Mutating an antibody Fv against a Streptomyces glyoxalase-like domain protein

An arginine on a helix near the C terminus stood out in this site on the Streptomyces glyoxalase-like domain protein, because acidic side chains of the starting antibody gathered around it. All the structures and binding effects described here came from computation rather than experiment.

Target sequence: MTILKTYARLWADDLDRALPLLEQLTGEQPHLRVTFHAVGLGAIGDFLVIAGPAEERAKYSHASATVVVDDLDALQATLESADATINTPATDGPTGRFLYARHADGAGVEYVEWNAELVRRLIHA

Starting Fv: VH: QVQLQESGPGLVKPSQTLSLTCSFSGFSLIIREEAVGWIRQPSGKGLEWLAYIYWDGDGDYNPSLKSRLTISKDTSKNQVSLKITSVTAADTAVYFCARRNLFILDYWGQGTLVTVSS VL: DIQMTQSTSSLSASVGDRVTITCRASQRIRNKLAWYQQKPGKAVKLLIYYGSYLQSGVPSRFSGSGSGTDYTLTISSLQQEDFATYFCQQSYSGPWTFGQGTKLEIK

This is the structural model for those sequences.
Amino acid sequence: MTILKTYARLWADDLDRALPLLEQLTGEQPHLRVTFHAVGLGAIGDFLVIAGPAEERAKYSHASATVVVDDLDALQATLESADATINTPATDGPTGRFLYARHADGAGVEYVEWNAELVRRLIHA
Amino acid sequence: QVQLQESGPGLVKPSQTLSLTCSFSGFSLIIREEAVGWIRQPSGKGLEWLAYIYWDGDGDYNPSLKSRLTISKDTSKNQVSLKITSVTAADTAVYFCARRNLFILDYWGQGTLVTVSS
Amino acid sequence: DIQMTQSTSSLSASVGDRVTITCRASQRIRNKLAWYQQKPGKAVKLLIYYGSYLQSGVPSRFSGSGSGTDYTLTISSLQQEDFATYFCQQSYSGPWTFGQGTKLEIK
């Protein structure tokens, strides 16, 4: 099990307003931009911006990071042996399978196993 | 507002090369996982995916047609082009371009008919 | 390649009917399935993505369900503008493949 990428989560009202500063700071364009449920998701550098109405984006505020791994099942076993709680079980999502966990120390994290096309393009490119 | 529009020759003779152009507006193909792709529909038949191209020029082709297909982009003109070599009557179809964002074809053009006839 | 099968090629219905269109994949596709609406001479319209998520701007009478290999598009109360051809499409594995389509006609 290997961590492939880590995102710091940011929350905003609107992606078009939030992304220009991050483009300037990182020197990059977003590599992902999608709508999911009632929020917009923008990935740029090591940031994941979750944008939308306050009540909608608040559904995601319990996790401070999104961590991409190559083996979600092995990751879950490691978390459970370290007394973490799996708050959201492994679920199919737009980029691959994901789960939400709370570590024993209280940290909330989303863990994602990306599908192979995204790994090839965004990790091994 | 996102819009895509196909243009093509209308009529092509067998064995020639078919060239198609997709012109788009409302986006500039600058998001890394944003792509433009081509889909075709022979008369009375289903849709067949052909190729897509990302902003960085990476892409993929339908393996059954790969040897005859070339996709290219000109991002300064907001255009993506497709060439199909050695056409036959089986290539007669309506050709669509569409935006791919992740794994979703969220916006499509109206399509352009290409007839391959001797 | 993953084959997508829509066993019904044509379906007749009346305005107000509940209509169900089915799609079967040749292997499990983990909800990587979209539904599209096609009308002659118009751009194809995305309705449903990832099996069940409604695209922005699509009326709530459209819904998607299913898992594994079997997926369904439902129109809860058919409207005049819903007479069209409907395609499913998998995005689990390349090449992306479409069902043959189901034409929804006025009874």

HC and LC mark the antibody's heavy and light chains, and residues without either label belong to the target. Numbering is sequential along each chain.

That arginine, Arg121, formed salt bridges with HC Glu33, HC Asp56 and HC Asp58, while nearby Glu117 paired with HC Arg100. HC CDR1 lay along the strand at His31, and the LC reached Phe36, His37 and the stretch from Asp92 to Arg97. Each trial mutated the template, meaning the best design up to that point.

In trial 1, HC p.Asp58Thr ranked lower than the starting template. This CDR2 aspartate had formed salt bridges with Arg120 and Arg121, whereas threonine only grazed Arg121. The bridge from HC Asp56 also disappeared, suggesting that this basic face of the helix favored negative charge opposite it.

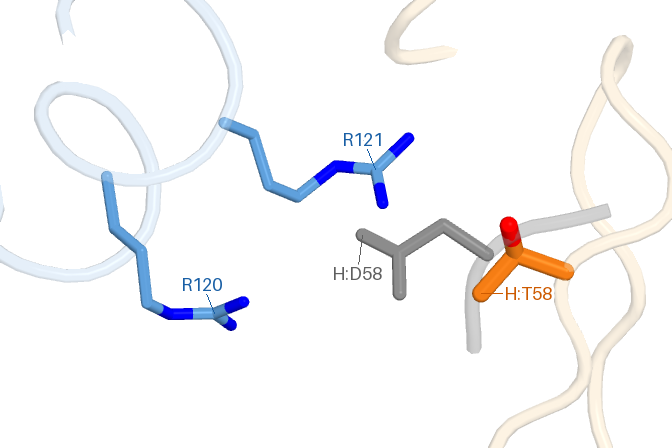
HC p.Asp58Thr is shown with the old side chain in gray, the new one in orange, and target Arg120 and Arg121 in blue. In every panel, a dashed line is a polar contact in that particular model; the discussion ignores those that don't recur across predictions.

Trial 2, HC p.Glu33Asn + HC p.Tyr54Phe + HC p.Asn101Asp + LC p.Lys32Ile, was predicted to be very harmful. The original side chains had bonded, respectively, to Arg121, Glu117 and the backbones of Arg33 and Gly93. The variant could not be placed reliably on the target. Disturbing so much polar chemistry may have been responsible, but no single mutation could be blamed.

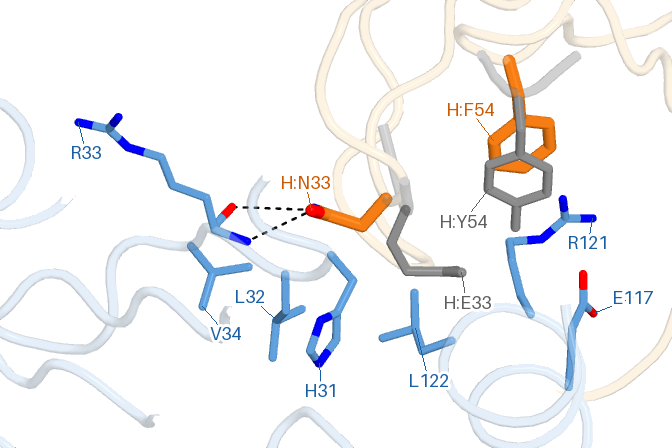
HC p.Glu33Asn + HC p.Tyr54Phe are shown with target residues including His31, Glu117 and Arg121.

In trial 3, HC p.Ile31Thr + HC p.Glu33Ser + HC p.Asp58Thr + LC p.Pro95Thr reduced predicted binding. HC Thr31 kept His31 and Leu32 but lost Pro30 and Arg33. HC Ser33 retained the main-chain hydrogen bond to His31, yet seemed too short to reach Leu118, Arg121 or Leu122. LC position 95 made no lasting contact either way. Since the HC Asp58 mutation had already ranked lower alone, the cost of the others remained uncertain.

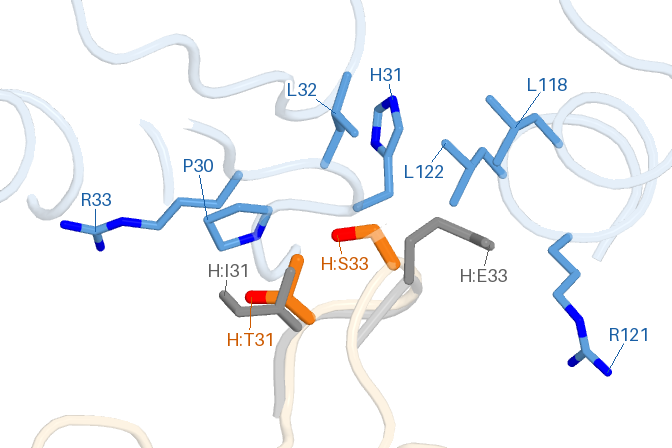
HC p.Ile31Thr + HC p.Glu33Ser appear with target Pro30 to Arg33, Leu118, Arg121 and Leu122.

Trial 4, HC p.Phe103Val + LC p.Tyr50Pro, ranked far lower. The CDR3 phenylalanine had rested against Asn115, Glu117 and Leu118, and the CDR2 tyrosine had covered Pro94 and hydrogen-bonded to its backbone. No dependable complex emerged. Lost aromatic surface or a loop distorted by proline could each explain this.

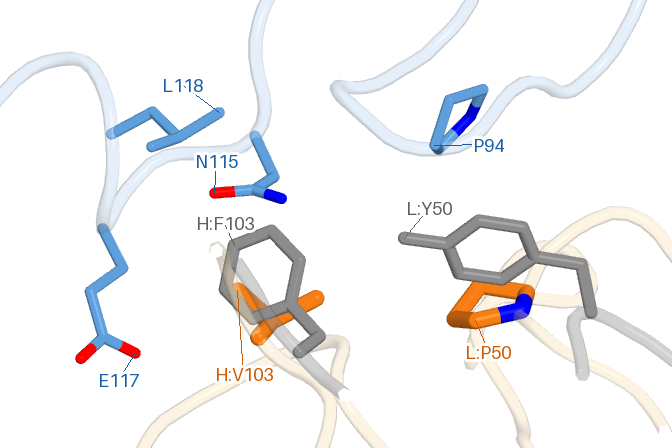
HC p.Phe103Val + LC p.Tyr50Pro are drawn with target Pro94, Asn115, Glu117 and Leu118.

In trial 5, HC p.Gly59Ala + HC p.Arg100Tyr + LC p.Ile29Thr + LC p.Ser93Asp ranked higher and became the template. The tyrosine gave up the salt bridge to Glu117, and none of the new residues touched the target consistently. Elsewhere, LC Asn31 gained contact with Asp92, while HC Phe103 slipped off Glu117. These contacts did not explain the gain.

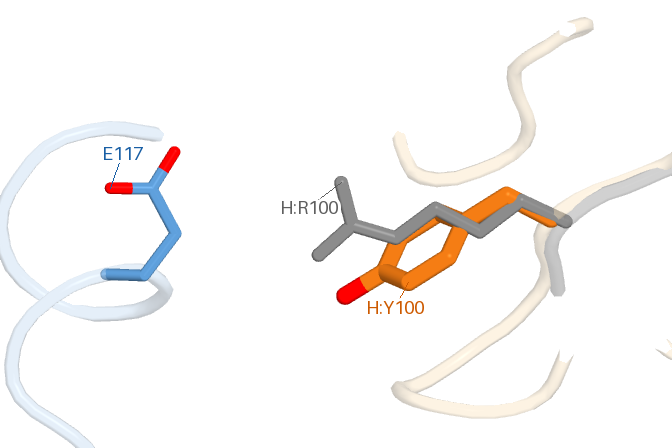
HC p.Arg100Tyr is shown with target Glu117.

Trial 6, HC p.Tyr100Arg + LC p.Trp96Thr, improved predicted binding, and both mutations were carried forward. The restored CDR3 arginine paired with Glu117 again, and LC Lys32 settled against Pro94, although HC Asp56 lost its bridge to Arg121. LC position 96 stayed clear of the target. Recovering the charge pair plausibly helped, but its effect could not be separated from removal of the tryptophan.

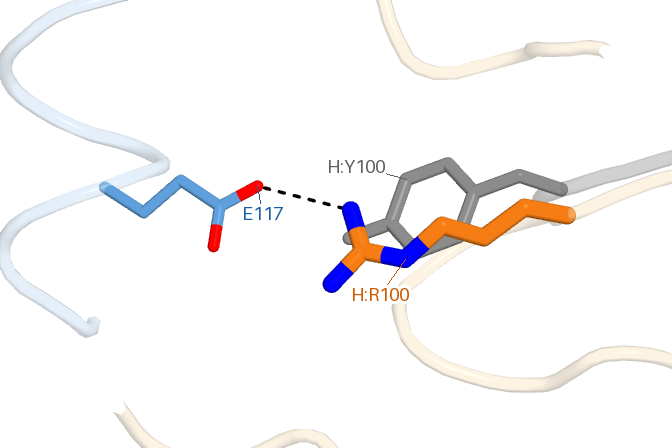
HC p.Tyr100Arg is shown with target Glu117.

In trial 7, HC p.Arg32Asn + HC p.Leu102Tyr sharply reduced predicted binding. The CDR1 arginine had leaned on His31, and the CDR3 leucine had nestled among Val34, Pro94, Thr95 and Leu118. The variant had no convincing binding mode. Tyrosine may have been too bulky for that largely nonpolar patch, though losing the arginine could also have mattered.

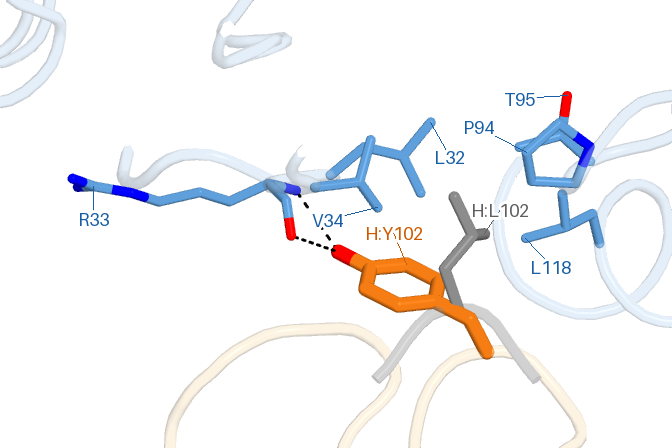
HC p.Leu102Tyr appears with target residues including Val34, Pro94, Thr95 and Leu118.

Trial 8, HC p.Asn101Glu, was predicted to be harmful. This CDR3 asparagine had hydrogen-bonded to the backbone of Arg33, a residue the glutamate merely brushed. Glutamate is longer and lacks the amide donor, so it probably fitted the strand less well.

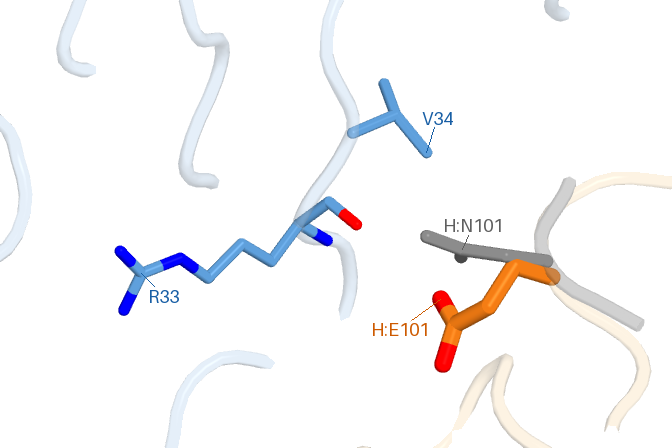
HC p.Asn101Glu is drawn with target Arg33 and Val34.

In trial 9, HC p.Phe103Leu ranked far lower. Where the ring had spanned Asn115, Glu117 and Leu118, leucine reached only Glu117. The salt bridges from HC Glu33 to Arg121 and from LC Arg30 to Asp92 also vanished. Hydrophobicity alone was apparently insufficient, and the broad ring may have helped seat both chains.

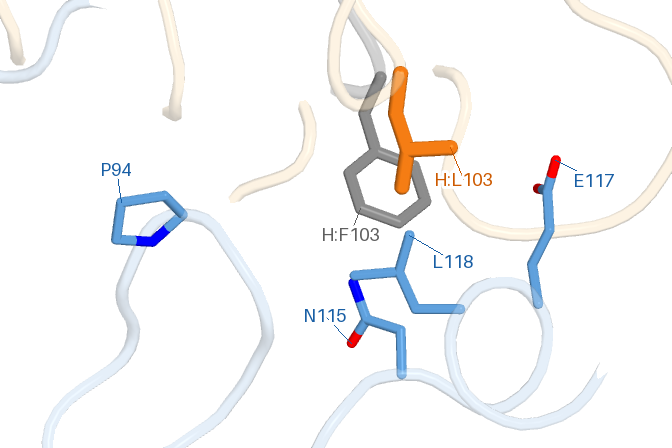
HC p.Phe103Leu is shown with target Pro94, Asn115, Glu117 and Leu118.

Trial 10, HC p.Glu34Gln, was predicted to be helpful and entered the template. The CDR1 glutamate had made no persistent contact, while glutamine lightly touched Arg33, and LC Tyr92 came against Asn115. With so little direct contact, any benefit of removing the charge may have been indirect.

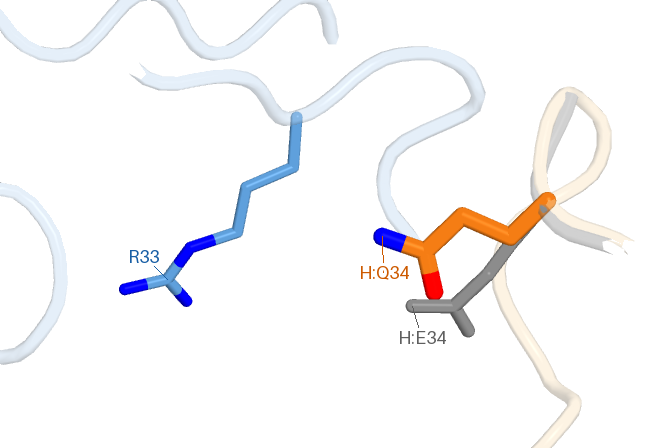
HC p.Glu34Gln appears with target Arg33.

In trial 11, HC p.Gly57Asp + LC p.Ser52Lys left predicted binding essentially unchanged, and the template stayed as it was. Neither CDR2 position engaged the target before or after, which probably explained why the new charges were tolerated.

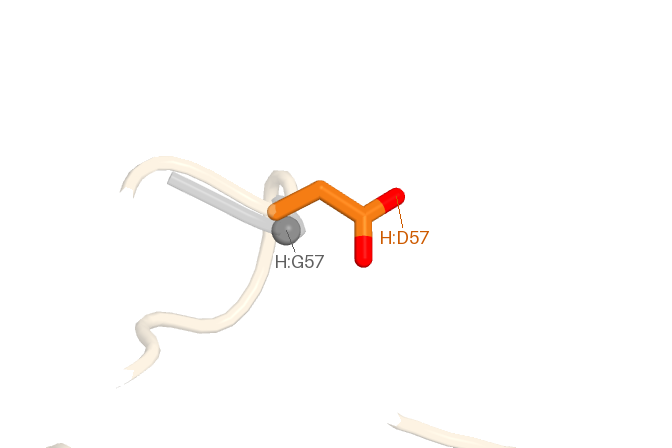
HC p.Gly57Asp is shown with no target residue near enough to draw.

Trial 12, HC p.Leu102Trp, was predicted to be severely harmful. Leucine's fit among Val34, Pro94, Thr95 and Leu118 gave way to a complex too uncertain to interpret. This single mutation supported the inference from the tyrosine variant that the patch had little room for a large aromatic ring.

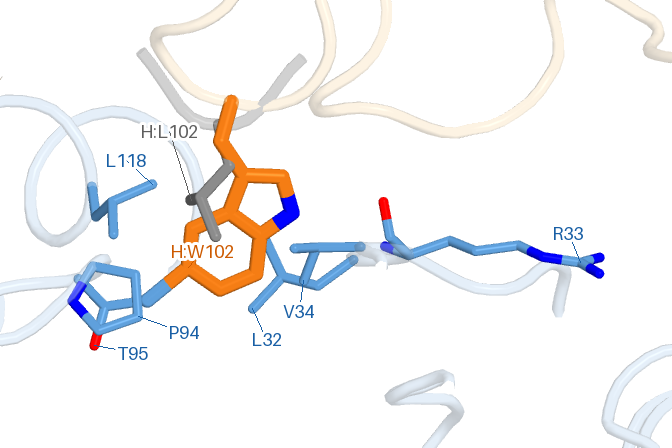
HC p.Leu102Trp is drawn with target residues including Val34, Pro94, Thr95 and Leu118.

In trial 13, HC p.Trp55His ranked higher and was adopted. Neither side chain at this CDR2 position held a contact with the target. HC Ile31 regained Pro30, and HC Arg100 no longer sat close to the similarly charged Arg121, although LC Tyr92 lost its packing against Asn115. The smaller ring may have let neighboring loops settle with less repulsion.

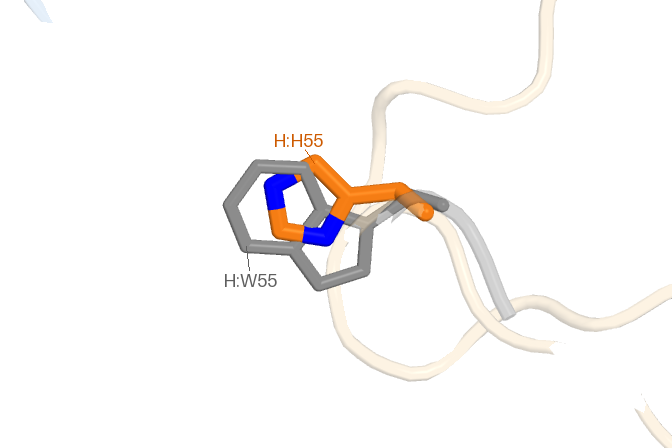
HC p.Trp55His is shown with no target residue within drawing range.

Trial 14, HC p.Arg32Ser + HC p.Glu33Arg, greatly reduced predicted binding. Both original residues had contacted His31, and the glutamate had also met Leu32 and Leu118 and paired with Arg121. No trustworthy placement was found. Putting a positive charge opposite Arg121 was a likely cause, though it was not tested alone.

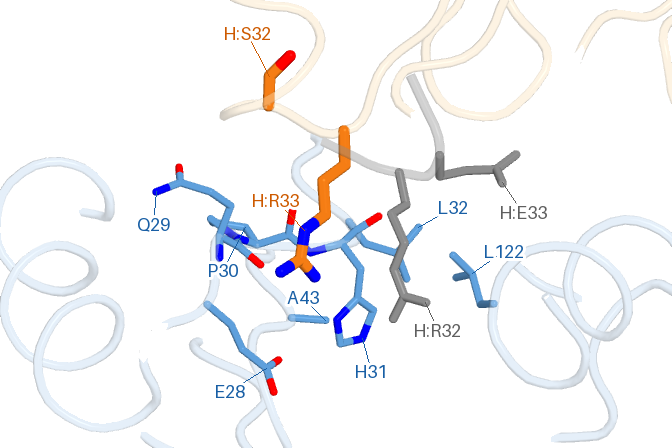
HC p.Arg32Ser + HC p.Glu33Arg are overlaid on the template's pose, with target residues including Pro30, His31, Leu32 and Leu122.

In trial 15, HC p.Tyr54Asp + LC p.Arg30Lys ranked far lower. The tyrosine had hydrogen-bonded to Glu117 and lain against Arg121, and aspartate did neither. HC Asp58 and HC Asp60 also lost their bridges to Arg121. In LC CDR1, arginine had paired with Asp92 and touched Arg97, whereas lysine scarcely reached Asp92. Suitable charge seemed no substitute for shape and reach, although the two effects could not be separated.

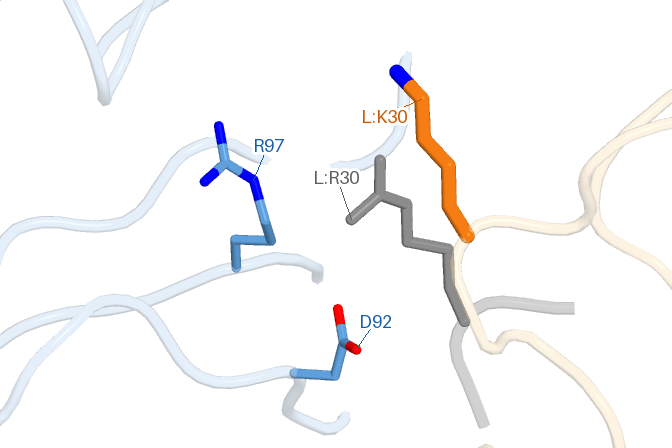
LC p.Arg30Lys appears with target Asp92 and Arg97.

The best design was the template from trial 13, which ranked far higher than the start and had a confidently predicted interface. It carried HC p.Glu34Gln + HC p.Trp55His + HC p.Gly59Ala + LC p.Ile29Thr + LC p.Ser93Asp + LC p.Trp96Thr.

Final Fv: VH: QVQLQESGPGLVKPSQTLSLTCSFSGFSLIIREQAVGWIRQPSGKGLEWLAYIYHDGDADYNPSLKSRLTISKDTSKNQVSLKITSVTAADTAVYFCARRNLFILDYWGQGTLVTVSS VL: DIQMTQSTSSLSASVGDRVTITCRASQRTRNKLAWYQQKPGKAVKLLIYYGSYLQSGVPSRFSGSGSGTDYTLTISSLQQEDFATYFCQQSYDGPTTFGQGTKLEIK

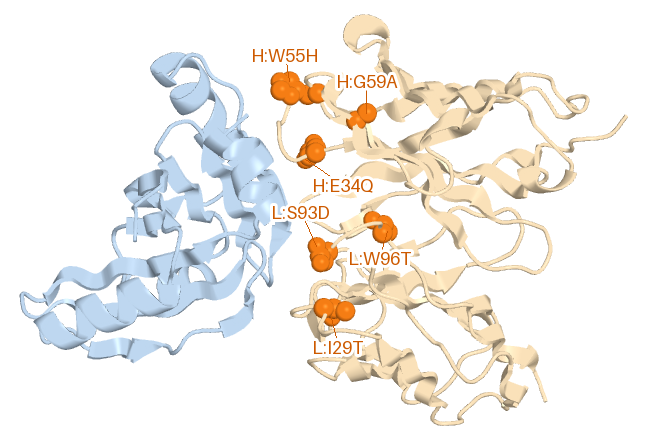
The whole final complex is shown with the target in pale blue, the antibody in pale orange, and side chains that differ from the start as orange spheres.

The predictions favored keeping the central contacts and varying the positions around them, since every retained mutation lay where direct contact was faint or absent. At the helix, they favored acids at HC 33 and HC 58 facing Arg121, joined by the untested HC Asp60, with HC Tyr54 and, less certainly, HC Arg100 facing Glu117. In HC CDR3, they preferred a short amide at 101, a compact aliphatic side chain at 102 and an aromatic ring at 103. On evidence from combined mutations only, they also favored HC Ile31 and HC Arg32 along the His31 strand, LC Arg30 at Asp92, and LC Lys32 and LC Tyr50 around Pro94. The changes they weighed against were removing or reversing the negative charge around Arg121, putting glutamate at HC 101, crowding HC 102 with a large ring, and trading the ring at HC 103 for an aliphatic side chain.